Biochemist: The site on this DinB-like domain-containing protein from Gemmatimonadota mixes aromatic rings with histidines and acidic loops. How does a small helical binder cover the greasy parts without stranding polar groups that would otherwise face water?

The target sequence is: MDARIAPLLDILKLNTRLFLNCLDGVDDETAQRRPGDSINNMTFIALHLVDARCYLARYVGLDHENPYKHLEDVTSIDEMEEFPALAELRAAWSDVSERLVARFPALSDAVLGNESAQQFPVDDGTVLGGIAFLLEHEAFHIGQLALLRKHFGLGAMSYPG

The starting 80-residue minibinder is: SSSFSEILEREFGFFGRKMIKVFRKILAEEGEDSESDEAMRRFFRRVASGDPAAQARLRRHMDDDYRYVLYLLRKLARRR

Structure prediction before any mutation:
Amino acid sequence: MDARIAPLLDILKLNTRLFLNCLDGVDDETAQRRPGDSINNMTFIALHLVDARCYLARYVGLDHENPYKHLEDVTSIDEMEEFPALAELRAAWSDVSERLVARFPALSDAVLGNESAQQFPVDDGTVLGGIAFLLEHEAFHIGQLALLRKHFGLGAMSYPG
Amino acid sequence: SSSFSEILEREFGFFGRKMIKVFRKILAEEGEDSESDEAMRRFFRRVASGDPAAQARLRRHMDDDYRYVLYLLRKLARRR
């Protein structure tokens, strides 16, 4: 395993657990409530995170289908007619996350050093830089889930030992 | 020669496809031809130049990723 991917693999695994911990004990009714007109609900943020992990899987060379591909044209929560159940989102998250955890150790130094085909809002234009950004992006949104969890009175997320 | 949509998709991947869809929706809301390359470039220039109304429309459609998208659009504008 390349020394540069090892800490990113640790962050990937941590974010995998934190996503699930943020949603622990949250029912669909609560997750679909909006705390204000300018704030996305927990379900929409969770869907966005699943979408981003499915993209990350393809970005690192997995042939992974996004089960929510039919929702990729949705750009605003106001366009959602129905929300996926959190149980479905958790299953999709766990599925793509298991594949990513298996994939990361196989990423060679040469692959990580290749110029990324797409740009991300970071200075590092390599594949490693793209992976690092996508992990930062999901940590940002997991933080939103954690905040909303507290807002709805469910306390801070916990990590079962 | 690349259309603006082709530039966004090629350059920005995950965010690029979302940007294209959002631009088309905004153009339709403004009464423009949503497939017009010229109209897309005009909206892009409004956003990049700091037009508050254009930025507000973009934010409404991009949710919490708006700041990343705005950064990428400004970066693209500096190259042109």

Structural biologist: That depends on which side chains meet which patch. All the structures and changes in binding here come from computation, not measurement. Each mutant is compared with the parent, meaning the best design so far.

Biochemist: The binder's Asp63 grazes target Asn40, while its Asp65 hydrogen-bonds to target His48, His137 and His141. Do Asp63Ile and Asp65Gln make it a better binder?

Structural biologist: No, a far worse one by prediction, with no reliable bound arrangement. A short carboxylate probably suits that histidine cluster better than a longer, neutral amide, though Asp63Ile could share the blame.

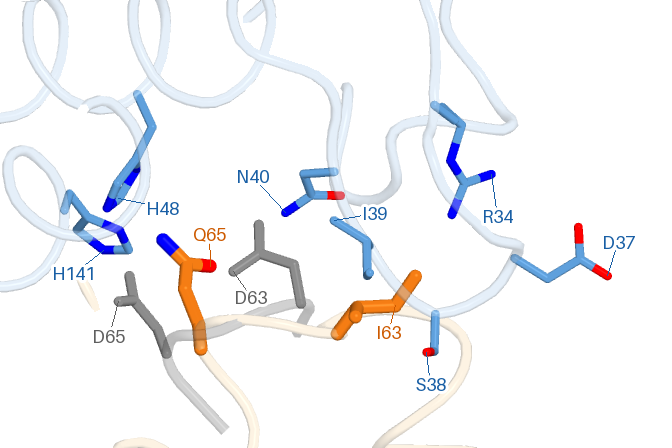
Asp63Ile and Asp65Gln near target Asn40, His48 and His141, with old side chains gray, new ones orange and target residues blue. These views use one predicted model apiece and draw its polar contacts as dashes; a bond that most other predictions lack is treated as absent in the text.

Biochemist: Binder Phe12 rests against target Gln119, and Phe15 against target Phe133. How would you rate Phe12Asp with Phe15Ser for affinity?

Structural biologist: Strongly negative, the prediction says. The mutant finds no dependable placement. Replacing two rings with small polar groups presumably removes much of the surface that the binder buries.

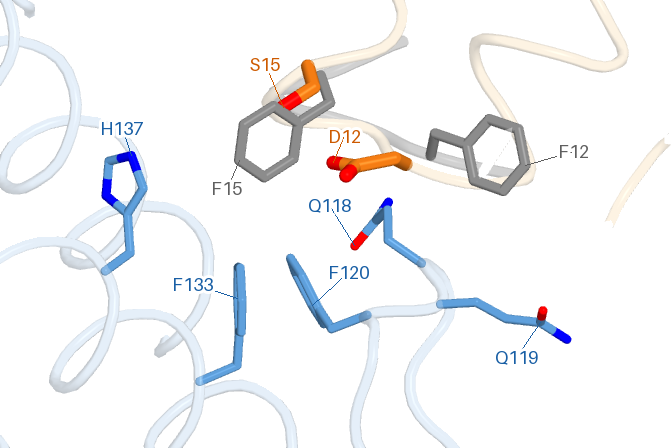
Phe12Asp and Phe15Ser near target Gln119, Phe120 and Phe133.

Biochemist: Binder Tyr71 lies against target Pro121. Is the Tyr71Phe mutant stronger than the parent?

Structural biologist: No, it is predicted to be about equivalent, so the parent stays. Phenylalanine covers the same proline, suggesting that the hydroxyl adds little here.

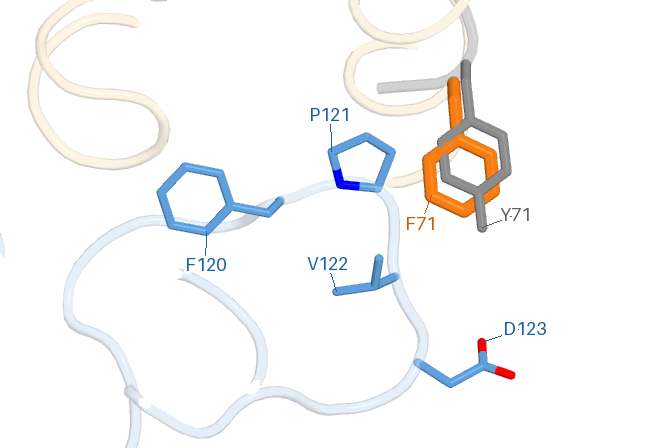
Tyr71Phe beside target Pro121 and Asp123.

Biochemist: Binder His61 only brushes target Thr75, and binder Lys75 hydrogen-bonds to target Gln119. With His61Gln and Lys75Arg, should binding hold, rise or fall?

Structural biologist: It is expected to rise, and this mutant becomes the parent. Gln61 remains peripheral, while Arg75 keeps the Gln119 bond and adds others to the backbone of target Phe120 and Val122. The guanidinium's extra donors plausibly help, although neither edit is tried alone and two hydrogen bonds elsewhere disappear.

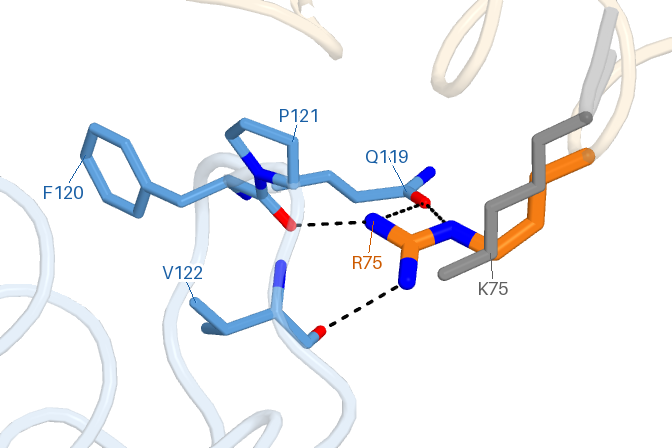
Lys75Arg beside target Gln119, Phe120 and Val122.

Biochemist: Binder Arg10 skims target Ala117 and Gln118, and Met62 has no lasting target contact. Do Arg10Glu and Met62Val improve the binder?

Structural biologist: No, it is predicted to be worse. Both positions stay as marginal as before, so their contacts don't explain it. Added negative charge facing an acidic target, or altered packing within the binder, might be responsible.

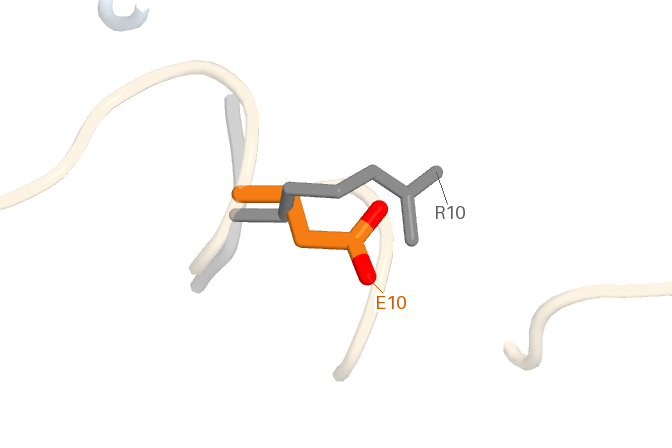
Arg10Glu, with no target residue near enough to draw.

Biochemist: Binder Lys21 lies against target Asp73 and Thr75, with Gln61 just reaching that threonine. Are Lys21Arg and Gln61Val positive, negative or null for affinity?

Structural biologist: Negative, according to the prediction. Arg21 forms salt bridges with target Glu72 and Asp73, and Val61 still only grazes Thr75. However, binder Phe14, Lys18 and Asp64 each lose a packing contact. Exposed salt bridges may repay too little to offset that, or the valine may be the problem.

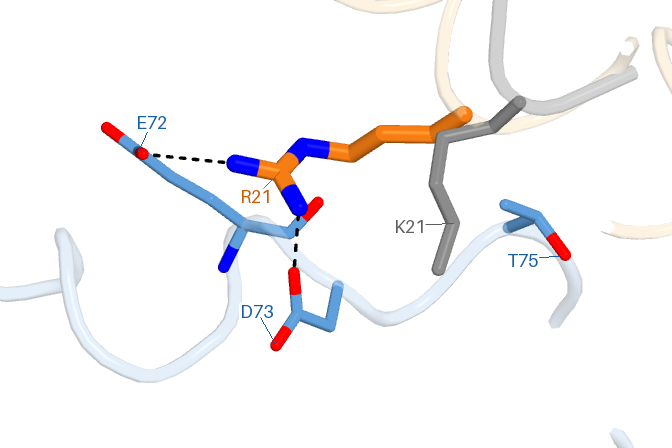
Lys21Arg beside target Glu72, Asp73 and Thr75.

Biochemist: Binder Lys18 contacts target Thr75. Tyr68 covers target Pro121, Phe133 and His137 and hydrogen-bonds to Glu136, while Tyr71 touches Pro121 and now bonds to target Asp123. Is a mutant with Lys18Ser, Tyr68Trp and Tyr71Val stronger?

Structural biologist: No, it is modelled as weaker. Ser18 hardly reaches Thr75, Trp68 retains only Pro121 and Phe133, and Val71 keeps the proline without the hydrogen bond. Lost reach at 18 or excess bulk at 68 could be the cost, but the edits can't be separated.

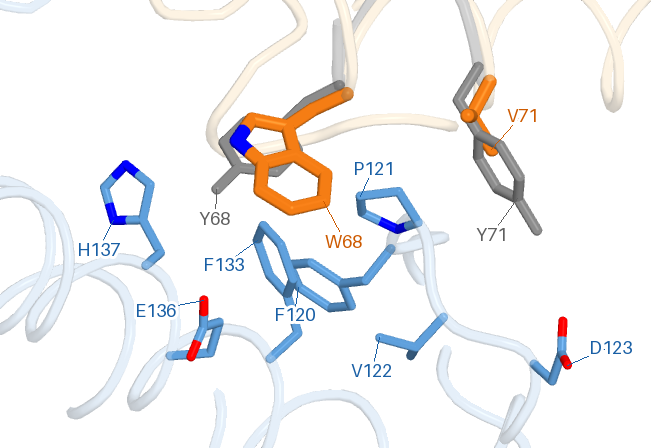
Tyr68Trp and Tyr71Val around target Pro121, Asp123, Phe133 and His137.

Biochemist: Binder Phe15 meets target Phe133, and Asp64 lies against target Phe140 and His141 while hydrogen-bonding to Gln144. What is expected of Phe15Tyr with Asp64Phe?

Structural biologist: A predicted loss of binding. Tyr15 has no stable contact, and Phe64 settles against target Asn40, Phe44, Ile45, His48 and His141. The binder shifts, losing Glu11's backbone bond to target Gln119 and Phe14's packing against target His48 and Ala52. The new contacts seem to come at the expense of the original fit.

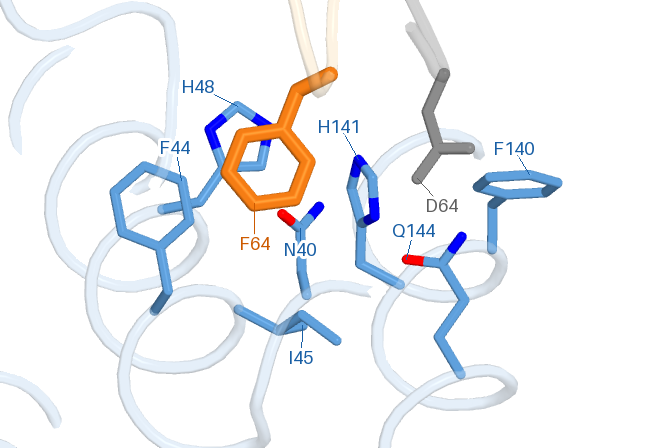
Asp64Phe among target Asn40, Phe44, Ile45, His48 and His141.

Biochemist: Binder Lys21 touches target Asp73 and Thr75, Val22 touches that threonine too, and Tyr71 meets target Pro121 and Asp123. Do Lys21Ala, Val22Ala and Tyr71Val make a better binder?

Structural biologist: Yes, the prediction says they do, and all three carry forward. Ala21 still meets Asp73, Ala22 just brushes Thr75, and Val71 keeps Pro121. Binder Lys18 gains a salt bridge to target Asp51 and a bond to the backbone of target Glu72. Smaller neighbours may let it settle in. Val71 appears in both a weaker and a stronger mutant, so its own effect is unclear.

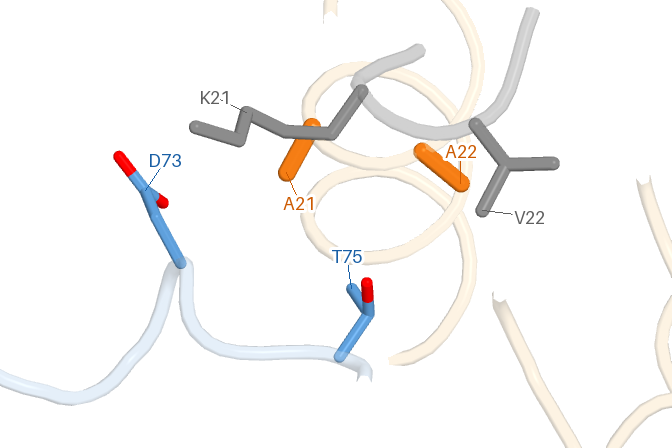
Lys21Ala and Val22Ala facing target Asp73 and Thr75.

Biochemist: Binder Gly13, in a loop, lightly touches target Tyr55 and Gln118. How does Gly13Asn rate for affinity?

Structural biologist: Negative, in the prediction. Asn13 packs against both, but binder Arg17 loses its salt bridge to target Asp73, and Lys18 loses its hold on the Glu72 backbone and Thr75. Glycine's small size or backbone freedom probably helps position the following helix.

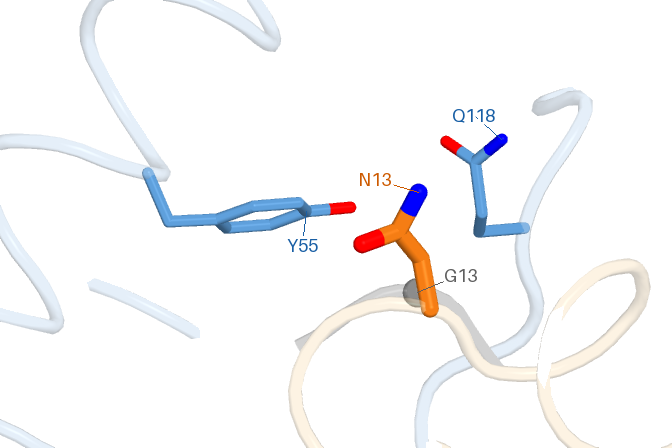
Gly13Asn beside target Tyr55 and Gln118.

Biochemist: Binder Phe15 now contacts target Phe120 and Phe133. Tyr68 still meets target Pro121, Phe133, Glu136 and His137, and Arg79 hydrogen-bonds to target Gln119. Does a mutant with Phe15Met, Tyr68Leu and Arg79Met bind more strongly?

Structural biologist: No, it is predicted to be far weaker. Met15 only grazes target His48, Leu68 keeps Pro121 and Phe133, and Met79 touches Gln119 without the bond. Binder Phe14 and Lys18 also lose contacts. I suspect the missing ring at 15, since every mutant replacing it fares worse, though always alongside other edits.

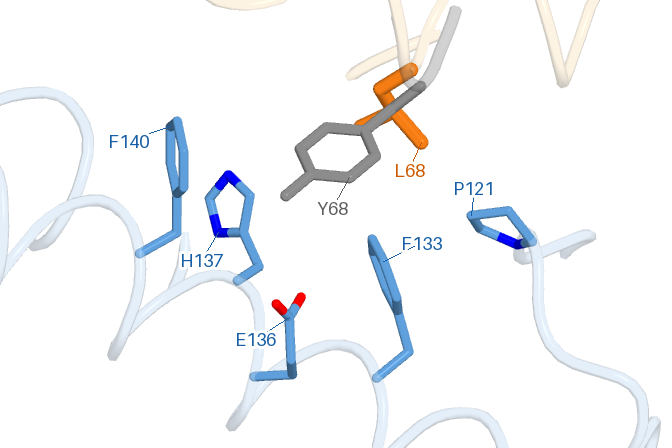
Tyr68Leu near target Pro121, Phe133 and His137.

Biochemist: Binder Arg17 forms salt bridges with target Glu72 and Asp73, and Tyr68 has those same contacts. Would Arg17Tyr with Tyr68Phe keep, gain or lose binding?

Structural biologist: It is expected to lose binding. Tyr17 makes no persistent contact, while Phe68 preserves the packing but cannot bond to Glu136. Losing the positive charge beside the acidic loop is a plausible cause, though it isn't isolated.

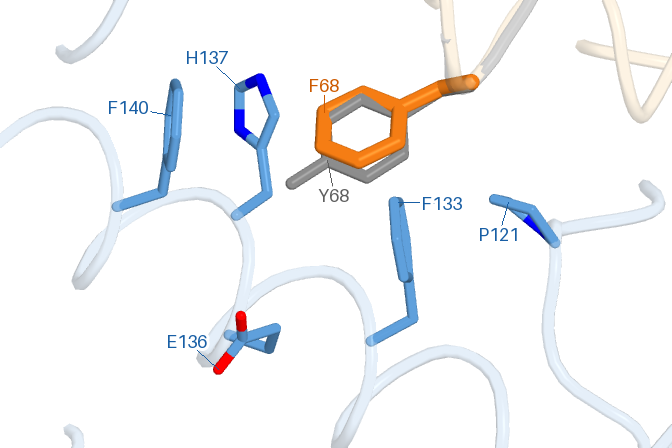
Tyr68Phe near target Pro121, Phe133, Glu136 and His137.

Biochemist: Binder Phe12 rests on target Gln119, and Phe14 nestles among target His48, Asp51, Ala52 and Tyr55. Lys18 pairs with Asp51, touches Thr75 and bonds to the backbone of target Glu72 and Val74. Do Phe12Gln, Phe14Ile and Lys18Leu improve matters?

Structural biologist: No, predicted binding is far worse, and no convincing complex emerges. Two rings and a well-connected charge go together, probably removing several anchors at once.

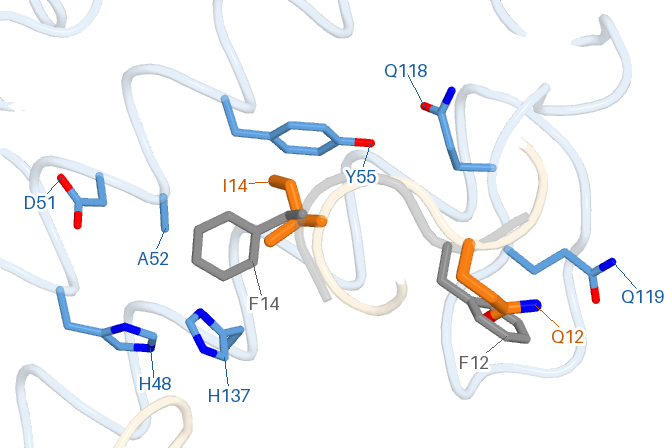
Phe12Gln and Phe14Ile laid onto the parent's pose, near target His48, Asp51, Tyr55 and Gln119.

Biochemist: Binder Tyr68 packs against target Pro121, Phe133 and His137 and bonds to Glu136. How would you rate Tyr68Ile alone?

Structural biologist: Positive for predicted affinity, so it joins the parent. Ile68 keeps only Pro121 and Phe133, so the contacts don't explain the gain. A compact, branched side chain may fit that patch without burying a hydroxyl. Leucine touches the same pair in a much weaker mutant, but it, like tryptophan and phenylalanine here, comes with other edits.

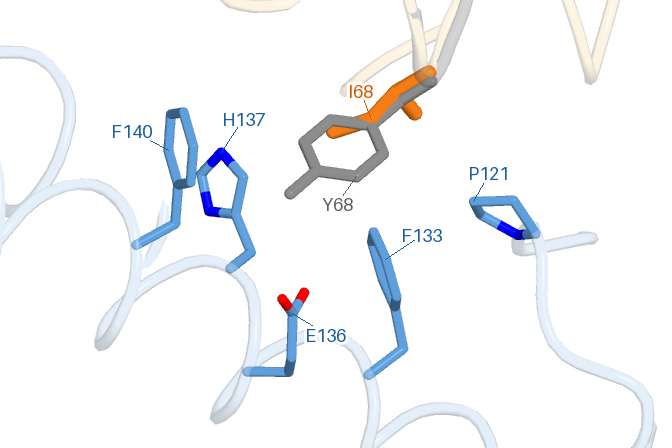
Tyr68Ile near target Pro121, Phe133 and His137.

Biochemist: Binder Arg45 has no regular contact with the target. Is the Arg45His mutant stronger than the parent?

Structural biologist: No, it is computed to be about equivalent, and the parent stays. His45 makes no regular contact either, which probably explains the indifference.

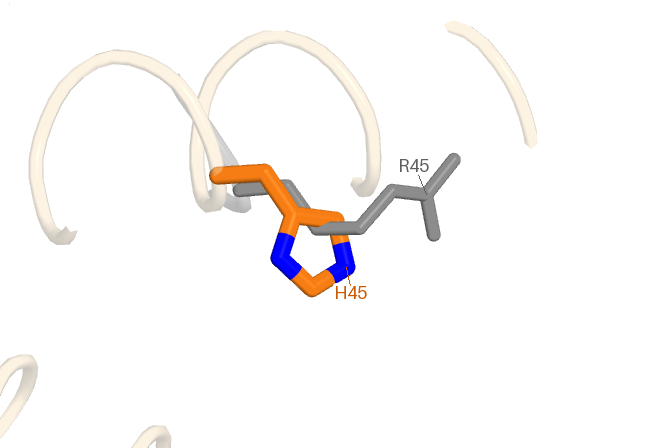
Arg45His, with no target residue within drawing range.

Biochemist: Which design comes out best overall?

Structural biologist: The one carrying Lys21Ala, Val22Ala, His61Gln, Tyr68Ile, Tyr71Val and Lys75Arg. It is predicted to bind far better than the starting design, with a confidently modelled interface.

Its sequence is: SSSFSEILEREFGFFGRKMIAAFRKILAEEGEDSESDEAMRRFFRRVASGDPAAQARLRRQMDDDYRIVLVLLRRLARRR

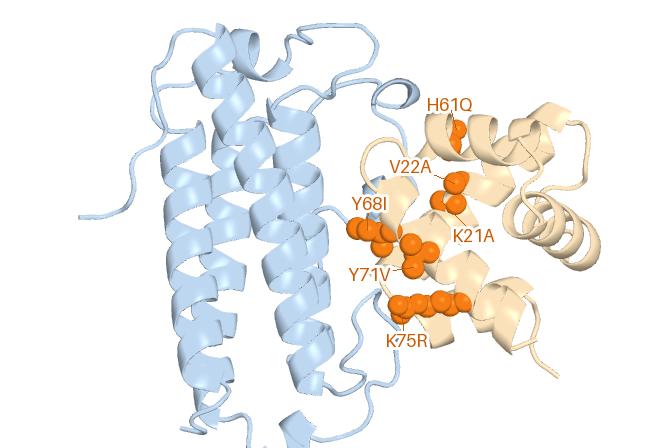
The whole final complex, with the target pale blue, the binder pale orange and side chains that differ from the start as orange spheres.

Biochemist: So what does this target want from a binder?

Structural biologist: The predictions favor phenylalanines at binder positions 12, 14 and 15, against target Gln119, the His48 to Tyr55 helix face, and Phe120 and Phe133 respectively, with glycine at 13. Aliphatic Ile68, Val71 and Leu72 surround target Pro121, while Arg75 bonds to that loop's backbone.

On the polar side, they favor binder Asp65 at the histidine cluster and Asp64 at target Gln144. Binder Arg17 and Lys18 supply positive charge for target Glu72 and Asp51, with small residues nearby at 21 and 22. Much of this rests on combined edits, so individual credit is uncertain.

They argue against removing those rings or charges, and against adding bulk at 13, 21 or 64 just to gain contacts, since better-placed ones can be lost elsewhere.